# Design review: an antibody Fv against a Bacillota glutaredoxin

The starting design was an antibody Fv modelled against a helix of a Bacillota glutaredoxin and the loop and strand that follow it. All structures and shifts in binding described here were computed, not measured.

Target: MKFYGTMVCPDCVKAREALNAAGVLFDYVDITVSTANMKEFLYLRDTHREFDAVKKAGAIGVPCFLQEDGSVVLDPQTLLEAAQQ

Starting design: VH: DVQLVESGGGLVQPGGSRKLSCAASGFTFSRYAMHWVRQAPEKGLEWVAYISSLGSYTYYADTVKGRFTISRDNPKNTLFLQMTSLRSEDTAMYYCARDAEFSEHNEHAMDVWGAGTTVTVSS VL: DIQLTQSPASLAVSLGQRVTISCRASESLLKLKKNGLQWYQQKPGQPPKLLIYAAKNLESGVPARFSGSGSGTDFSLNIHPVEEDDIAMYFCQQTANIPFTFGGGTKLEIK

The two are predicted to dock like this:
Amino acid sequence: MKFYGTMVCPDCVKAREALNAAGVLFDYVDITVSTANMKEFLYLRDTHREFDAVKKAGAIGVPCFLQEDGSVVLDPQTLLEAAQQ
Amino acid sequence: DVQLVESGGGLVQPGGSRKLSCAASGFTFSRYAMHWVRQAPEKGLEWVAYISSLGSYTYYADTVKGRFTISRDNPKNTLFLQMTSLRSEDTAMYYCARDAEFSEHNEHAMDVWGAGTTVTVSS
Amino acid sequence: DIQLTQSPASLAVSLGQRVTISCRASESLLKLKKNGLQWYQQKPGQPPKLLIYAAKNLESGVPARFSGSGSGTDFSLNIHPVEEDDIAMYFCQQTANIPFTFGGGTKLEIK
Repeated sequence: MKFYGTMVCPDCVKAREALNAAGVLFDYVDITVSTANMKEFLYLRDTHREFDAVKKAGAIGVPCFLQEDGSVVLDPQTLLEAAQQ
Repeated sequence: DVQLVESGGGLVQPGGSRKLSCAASGFTFSRYAMHWVRQAPEKGLEWVAYISSLGSYTYYADTVKGRFTISRDNPKNTLFLQMTSLRSEDTAMYYCARDAEFSEHNEHAMDVWGAGTTVTVSS
Repeated sequence: DIQLTQSPASLAVSLGQRVTISCRASESLLKLKKNGLQWYQQKPGQPPKLLIYAAKNLESGVPARFSGSGSGTDFSLNIHPVEEDDIAMYFCQQTANIPFTFGGGTKLEIK
């Protein structure tokens, strides 16, 4: 699972804290450290309907979780509930 | 230069209390989970406690549950271990350690350690 | 709790030889294609130092003569060639499940 975000975003800091404490593994992709990482995130944001409400609100859409099956999750609680099964 | 410095150790009587401190420098403390790990004289390592980066999640070894409390003050870059109801088996060198969860892998490796502070529980 | 059994408990070798230290877990440490298994070196009078994380990955600044191998329940730390600076205790640690646990340690000495 890839976790797209930036540690200047409080929601990303909280999500990382919760997922780490729950033992949920991920590869972190900091969207602010390179244009390559930013482009990866923007591709997801431009091609997935999960971002429709985020775009309408004028928000960035982080944290963003890309699962191995290609699905996008924007709410870390979904991942935490799945880890409890 | 990344550094962790423990303090607050010393001699204490059984049933007593002690609060350890760990001062962090050279990194963004609030981005890292932290651990306490202890080592009895001539013995191996025992994990004691974990605290998440914002302090929202804490975990303890069964041997210290109900007696020890891990906490942190992120604005002051300081980690704490409040110990109560101390026993002779709590005699050890106490290390604070940084969790490497920010380093692109979240396998909870402890990549930075302090030099430790000794707690001796004796009559 | 996951128990880690290290072997041998101690050994003495000549400079330049190969050392293999074993760590065996009571249950699998493999989760989502990653092993929650670390190796630490502790020299006399010093705190532990991270050598290997996730079973096989060399920590920055650690000499290439150290390597890790294994998956699941059986893991090894390899040191080749052994140098005098390698006199230390070596510990494995699992972080697959809370409580996190350490192996009993392996003492390495030079003949």

Binder residues carry H: or L: for the heavy or light chain, numbered sequentially along each, and target residues have no prefix.

CDR-H2 surrounded E17 on the helix, with hydrogen bonds from the side chains of H:S52 and H:S56 and the backbone of H:L54, H:G55 and H:S56. H:Y57 and H:Y59 rested on A21. In CDR-H3, H:F102 lay against M7 and R16, while H:E101, H:N106 and H:H108 hydrogen-bonded to N20. At the edges, H:R31 touched M7 and L:K34 formed a salt bridge with D27.

## 1. H:S56D, H:E104Q and L:A96L

Against the starting design, which was the first template, this variant was predicted to bind far more weakly. H:S56 had hydrogen-bonded to E17, H:E104 had only grazed F26, D27 and Y28, and L:A96 had made no lasting contact. The variant could not be placed reliably. An aspartate beside E17 may have been repelled, but the changes were not separated here.

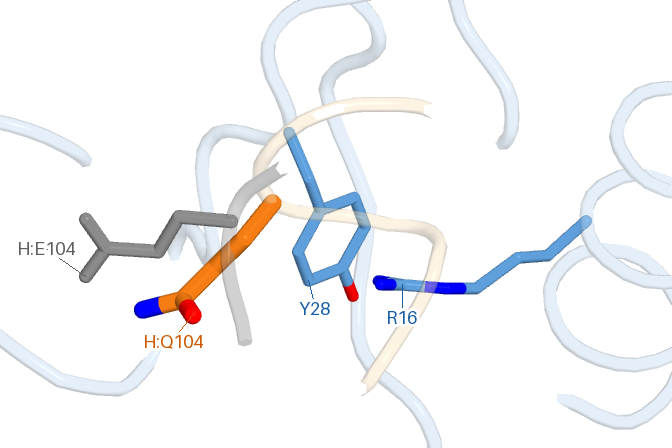
H:E104Q near R16 and Y28, overlaid on the template's pose, with the old side chain gray, the new one orange and target residues blue. Throughout, dashed lines are the polar contacts of just the one model drawn; the text counts only contacts that most of the models share.

## 2. H:H108F

For predicted binding, H:H108F was highly detrimental. The histidine had hydrogen-bonded to the backbone of N20, and the variant found no dependable pose. Phenylalanine keeps a ring but lacks the nitrogens for that bond, suggesting that polarity mattered here.

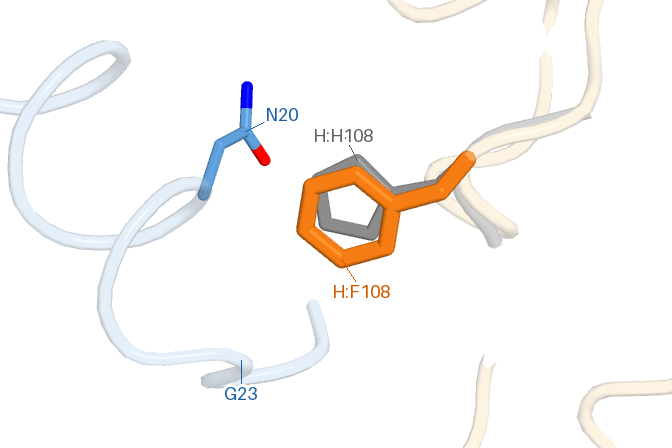
H:H108F with N20 and G23, overlaid on the template's pose.

## 3. H:A33D, H:S53I and H:E104K

These changes across the heavy-chain CDRs strengthened modelled binding. H:A33 had made no steady contact, whereas H:D33 formed a salt bridge with R16 and a hydrogen bond to N20. H:S53 had barely reached E17, but H:I53 packed against both R16 and E17. H:K104 gave up the glutamate's faint contacts.

Elsewhere, H:F102 settled onto F26 and Y28, while packing was lost between H:R31 and M7, H:L54 and V13, and H:E101 and N20. Pairing the charge of R16 and covering its aliphatic stem plausibly outweighed those losses, though no change was tested alone. This variant became the template.

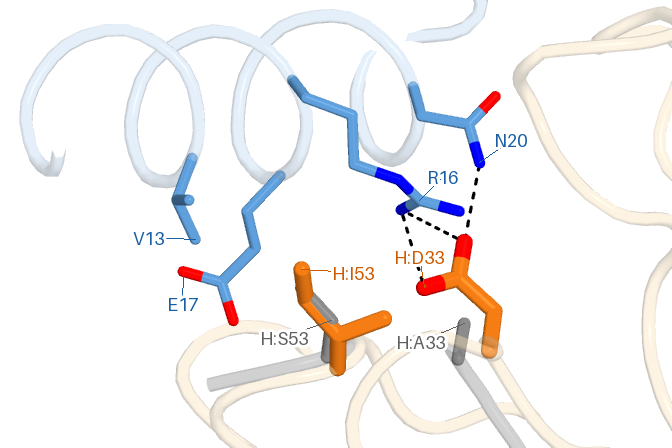
H:S53I and H:A33D with V13, R16, E17 and N20.

## 4. H:S56D

In the modelled complex, H:S56D alone was an affinity-reducing change. The aspartate kept the backbone hydrogen bond to E17 and gained a salt bridge with K14, but it replaced the serine's side-chain bond with a negative charge close to E17.

H:L54 gained packing on V13 and K14. H:N106 lost its hold on F26 and packed against N20, as H:H108 ceased to do. Repulsion and the lost bonds probably cost more than the salt bridge returned, and the serine stayed.

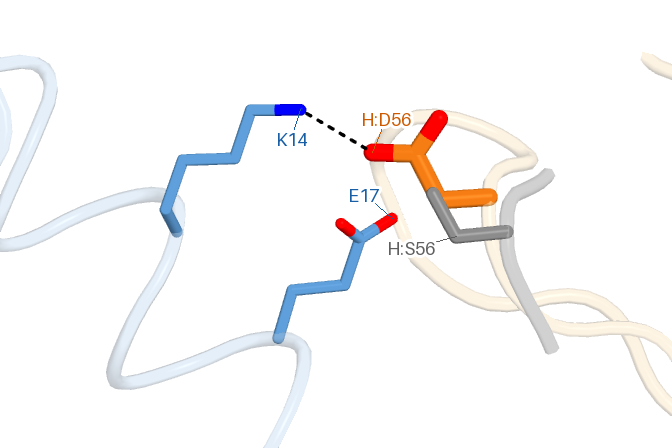
H:S56D with K14 and E17.

## 5. H:H105S

Within CDR-H3, H:H105S greatly decreased predicted affinity. The histidine had no persistent contact with the target, yet the variant had no convincing placement. The contacts do not explain this, although a role in shaping the loop is possible.

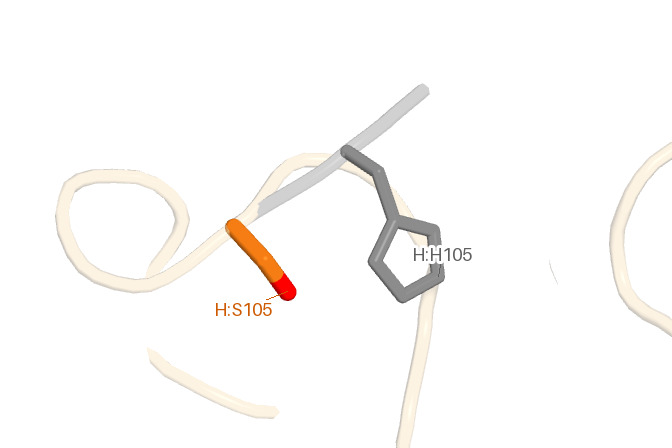
H:H105S, with no target residue close enough to be drawn.

## 6. H:D33N, H:F102I and H:S103W

Introducing these changes sharply lowered computed affinity. H:D33 had engaged R16 and N20, H:F102 had lain against M7, R16, F26 and Y28, and H:S103 had brushed Y28. No reliable complex emerged. Neutralising the partner of R16, removing the aromatic ring or crowding in a tryptophan could each have contributed.

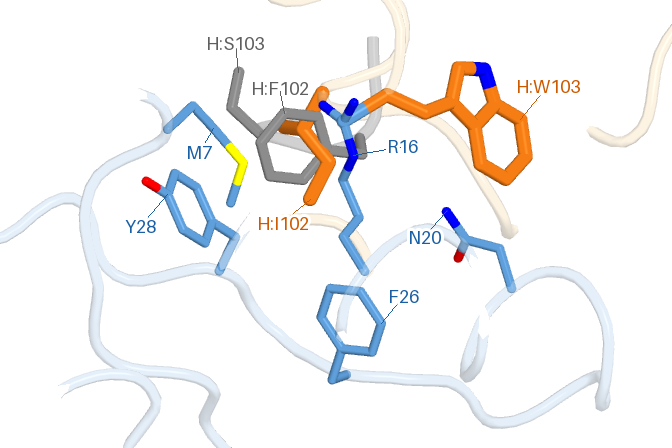
H:F102I and H:S103W with M7, R16, N20, F26 and Y28.

## 7. H:R31P, H:Y57R and H:Y59F

Compared with the template, this variant's predicted binding was far weaker. H:R31 had only skimmed R16, but H:Y57 had covered E17, A18 and A21, and H:Y59 had packed on A21 and hydrogen-bonded to its backbone. The new pose was uncertain. Arginine may suit the alanine patch poorly, phenylalanine lacks the bonding hydroxyl, and proline could have strained CDR-H1.

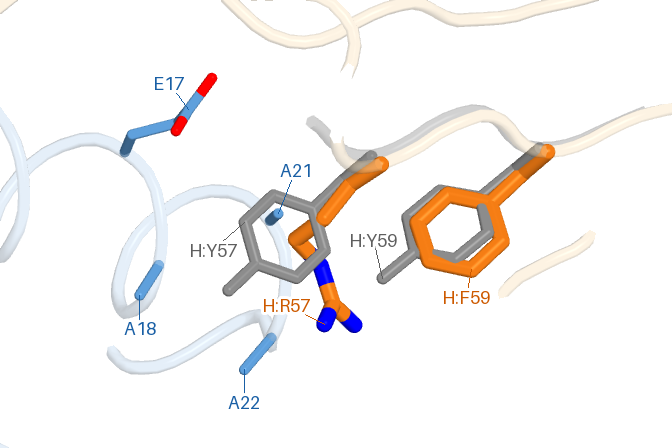
H:Y57R and H:Y59F with E17, A18, A21 and A22, overlaid on the template's pose.

## 8. L:L32Q

For modelled binding, L:L32Q was highly beneficial. The leucine had scarcely reached L25, whereas the glutamine packed against it and hydrogen-bonded to its backbone. Neighbouring L:K31 also gained a hydrogen bond to the backbone of G23.

This target loop offers polar main-chain groups that an amide can satisfy and a leucine cannot, which probably anchored CDR-L1 more firmly. The variant became the template, keeping the earlier heavy-chain changes.

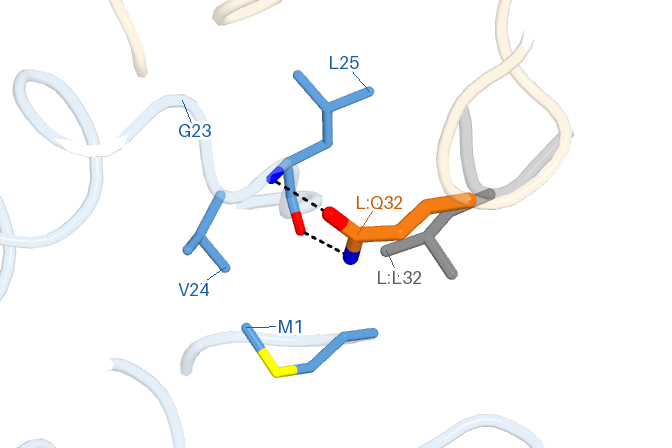
L:L32Q with M1, G23, V24 and L25.

## 9. H:Y32K, H:Y50I and H:L54P

These CDR-H1 and CDR-H2 changes greatly weakened predicted binding. H:Y32 had made no stable contact, H:Y50 had rested on A21, and H:L54 had packed against V13 and E17 while bonding to E17 through its backbone. The variant could not be docked with confidence. Proline has no backbone NH to donate, making it a plausible but unisolated cause.

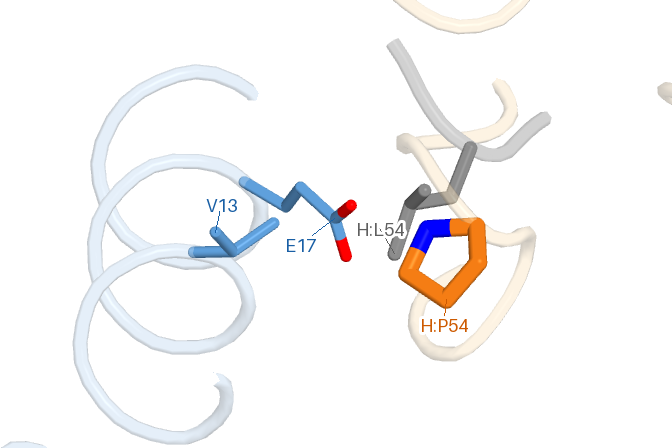
H:L54P with V13 and E17.

## 10. H:Y57N

For the computed complex, H:Y57N was a strongly affinity-reducing change. The tyrosine had stretched across E17, A18 and A21, and without it no trustworthy pose appeared. Alanines leave a shallow helical surface that a broad ring can cover, and asparagine was probably too small and polar to do so.

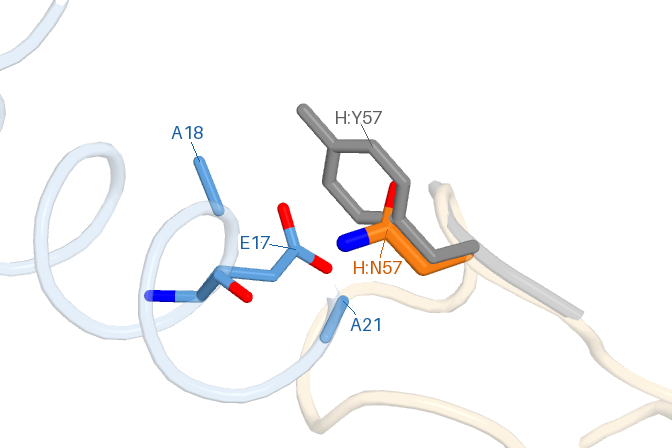
H:Y57N with E17, A18 and A21, overlaid on the template's pose.

## 11. H:R31K, H:S52P and H:F102L

Within the heavy chain, these changes steeply decreased expected affinity. H:R31 had been marginal, but H:S52 had hydrogen-bonded to E17 and H:F102 had sat among M7, R16, F26 and Y28. The variant's placement was unresolved. Loss of the hydroxyl or the ring seems a likelier cause than the conservative lysine.

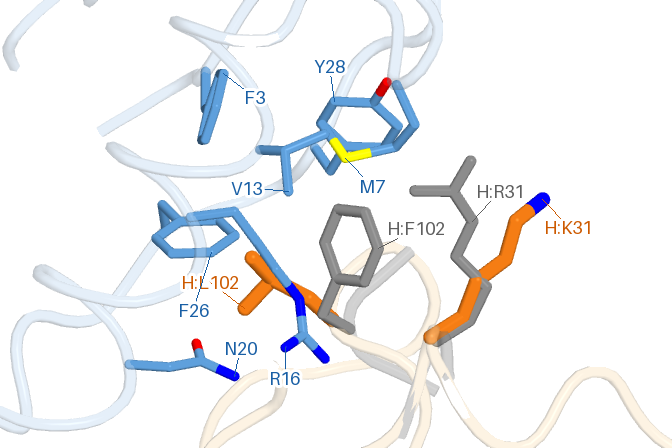
H:F102L and H:R31K with F3, M7, V13, R16, N20, F26 and Y28, overlaid on the template's pose.

## 12. L:K34N

Introducing L:K34N lowered predicted affinity. The asparagine still packed against L25, but the lysine's salt bridge with D27 disappeared, as did the packing of H:S103 on Y28. A short, neutral amide apparently could not replace the charge pair, so the lysine was kept.

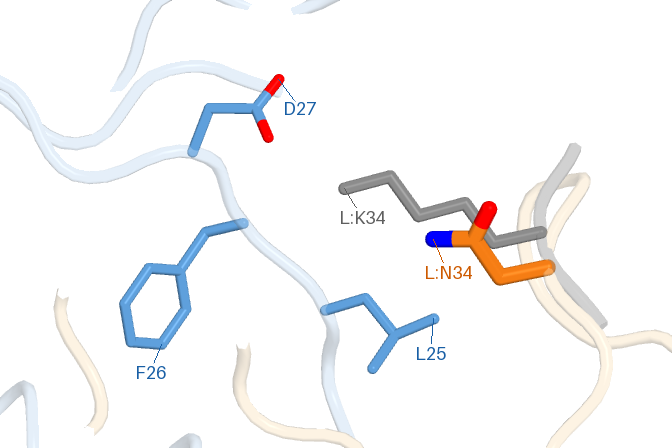
L:K34N with L25, F26 and D27.

## 13. H:G55D, H:Y59E and H:H108T

Relative to the template, this variant's modelled binding was much weaker. The backbone of H:G55 had bonded to E17, while H:Y59 and H:H108 had packed on A21 and N20, respectively, and bonded to their backbones. No credible pose was found. Added acids near E17 and a shorter reach toward the helix are both possible reasons.

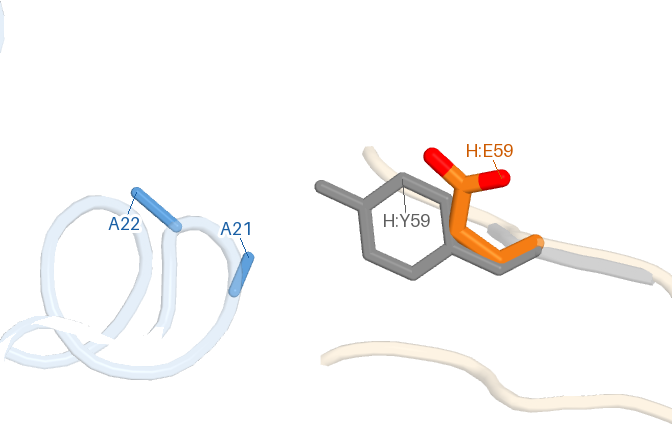
H:Y59E with A21 and A22, overlaid on the template's pose.

## 14. H:L54Q, H:Y57A and H:Y59Q

For computed binding, this combination was severely detrimental. The original side chains had together covered V13, E17, A18 and A21, and the variant had no well-defined position. Stripping so much nonpolar surface from the helix contact was the likely cause, consistent with the result for H:Y57N.

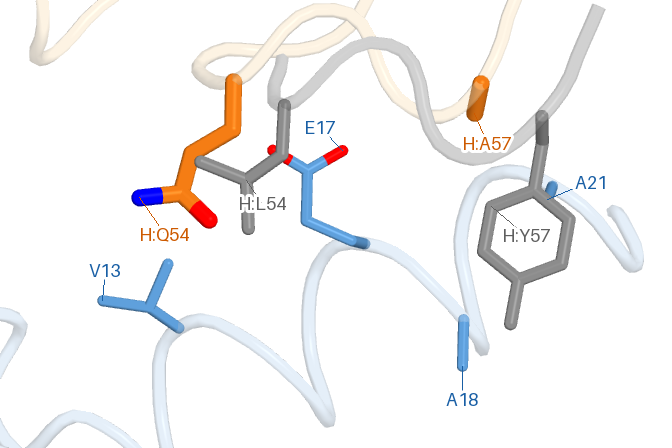
H:Y57A and H:L54Q with V13, E17, A18 and A21.

## 15. H:R31K, H:D33Q and L:K31Y

These CDR-H1 and CDR-L1 changes greatly weakened predicted binding, and the Fv adopted a different pose. H:Q33 merely grazed Y28, where the aspartate had held R16 and N20. L:Y31 packed on V8 and T32 instead of bonding to G23, and H:K31 remained peripheral, now near N20. Losing those polar anchors may have released the earlier pose, but no single change can be blamed.

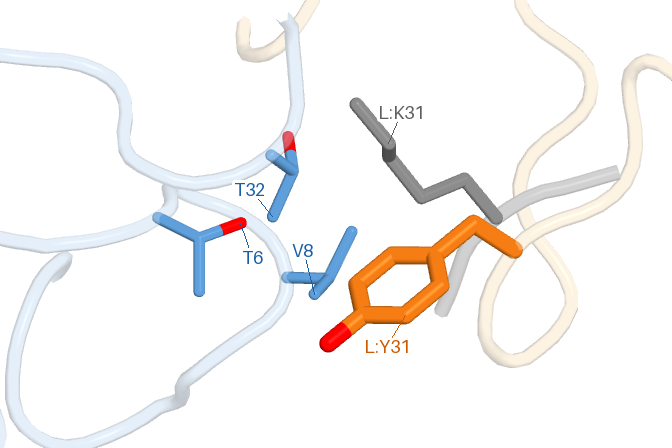
L:K31Y with T6, V8 and T32, with the template overlaid on the variant's pose.

## 16. H:Y59K

In the predicted complex, H:Y59K was a strongly affinity-reducing change. The tyrosine had supplied both packing on A21 and a hydrogen bond to its backbone, and the variant lacked a reliable pose. A flexible, charged lysine probably could not reproduce a rigid ring with a positioned hydroxyl.

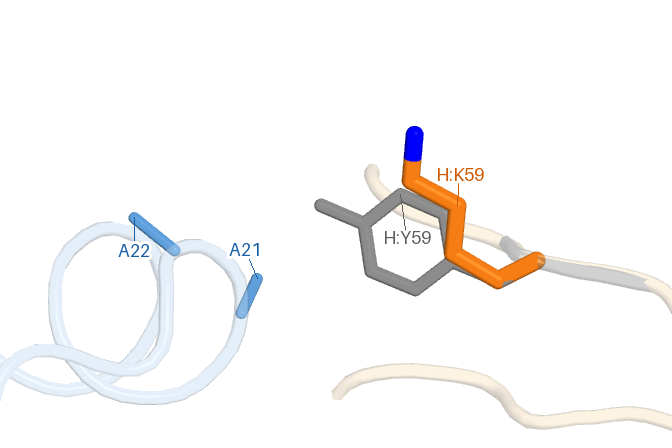
H:Y59K with A21 and A22, overlaid on the template's pose.

## The final design and what the target wants

The best design was variant 8, carrying H:A33D, H:S53I, H:E104K and L:L32Q. It was predicted to bind far better than the start, with moderate confidence in its interface.

Final design: VH: DVQLVESGGGLVQPGGSRKLSCAASGFTFSRYDMHWVRQAPEKGLEWVAYISILGSYTYYADTVKGRFTISRDNPKNTLFLQMTSLRSEDTAMYYCARDAEFSKHNEHAMDVWGAGTTVTVSS VL: DIQLTQSPASLAVSLGQRVTISCRASESLLKQKKNGLQWYQQKPGQPPKLLIYAAKNLESGVPARFSGSGSGTDFSLNIHPVEEDDIAMYFCQQTANIPFTFGGGTKLEIK

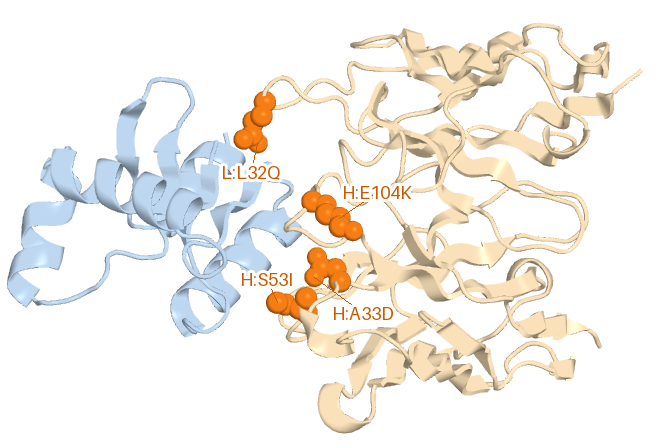
The whole final complex, with the target pale blue, the binder pale orange and side chains that differ from the start as orange spheres.

Along the helix, the predictions favored neutral hydrogen-bond donors around E17, from H:S52, H:S56 and the CDR-H2 backbone, and broad tyrosine rings at H:Y57 and H:Y59 over the alanine patch. Around R16 they favored an acid at H:D33, a nonpolar side chain at H:I53 and an aromatic ring at H:F102, though these positions, like H:S52, were only changed in combination.

From N20 into the following loop and strand, they favored polar side chains that reach the target's backbone, namely H:H108 and L:Q32, and a positive charge at L:K34 opposite D27. H:N106 also bonded to this stretch but was never varied.

The predictions argued against an acid beside E17, small or charged replacements for the tyrosines over the helix, phenylalanine in place of H:H108, and loss of the charge facing D27. They also favored keeping H:H105, so a CDR residue without a steady target contact should not be assumed free to change.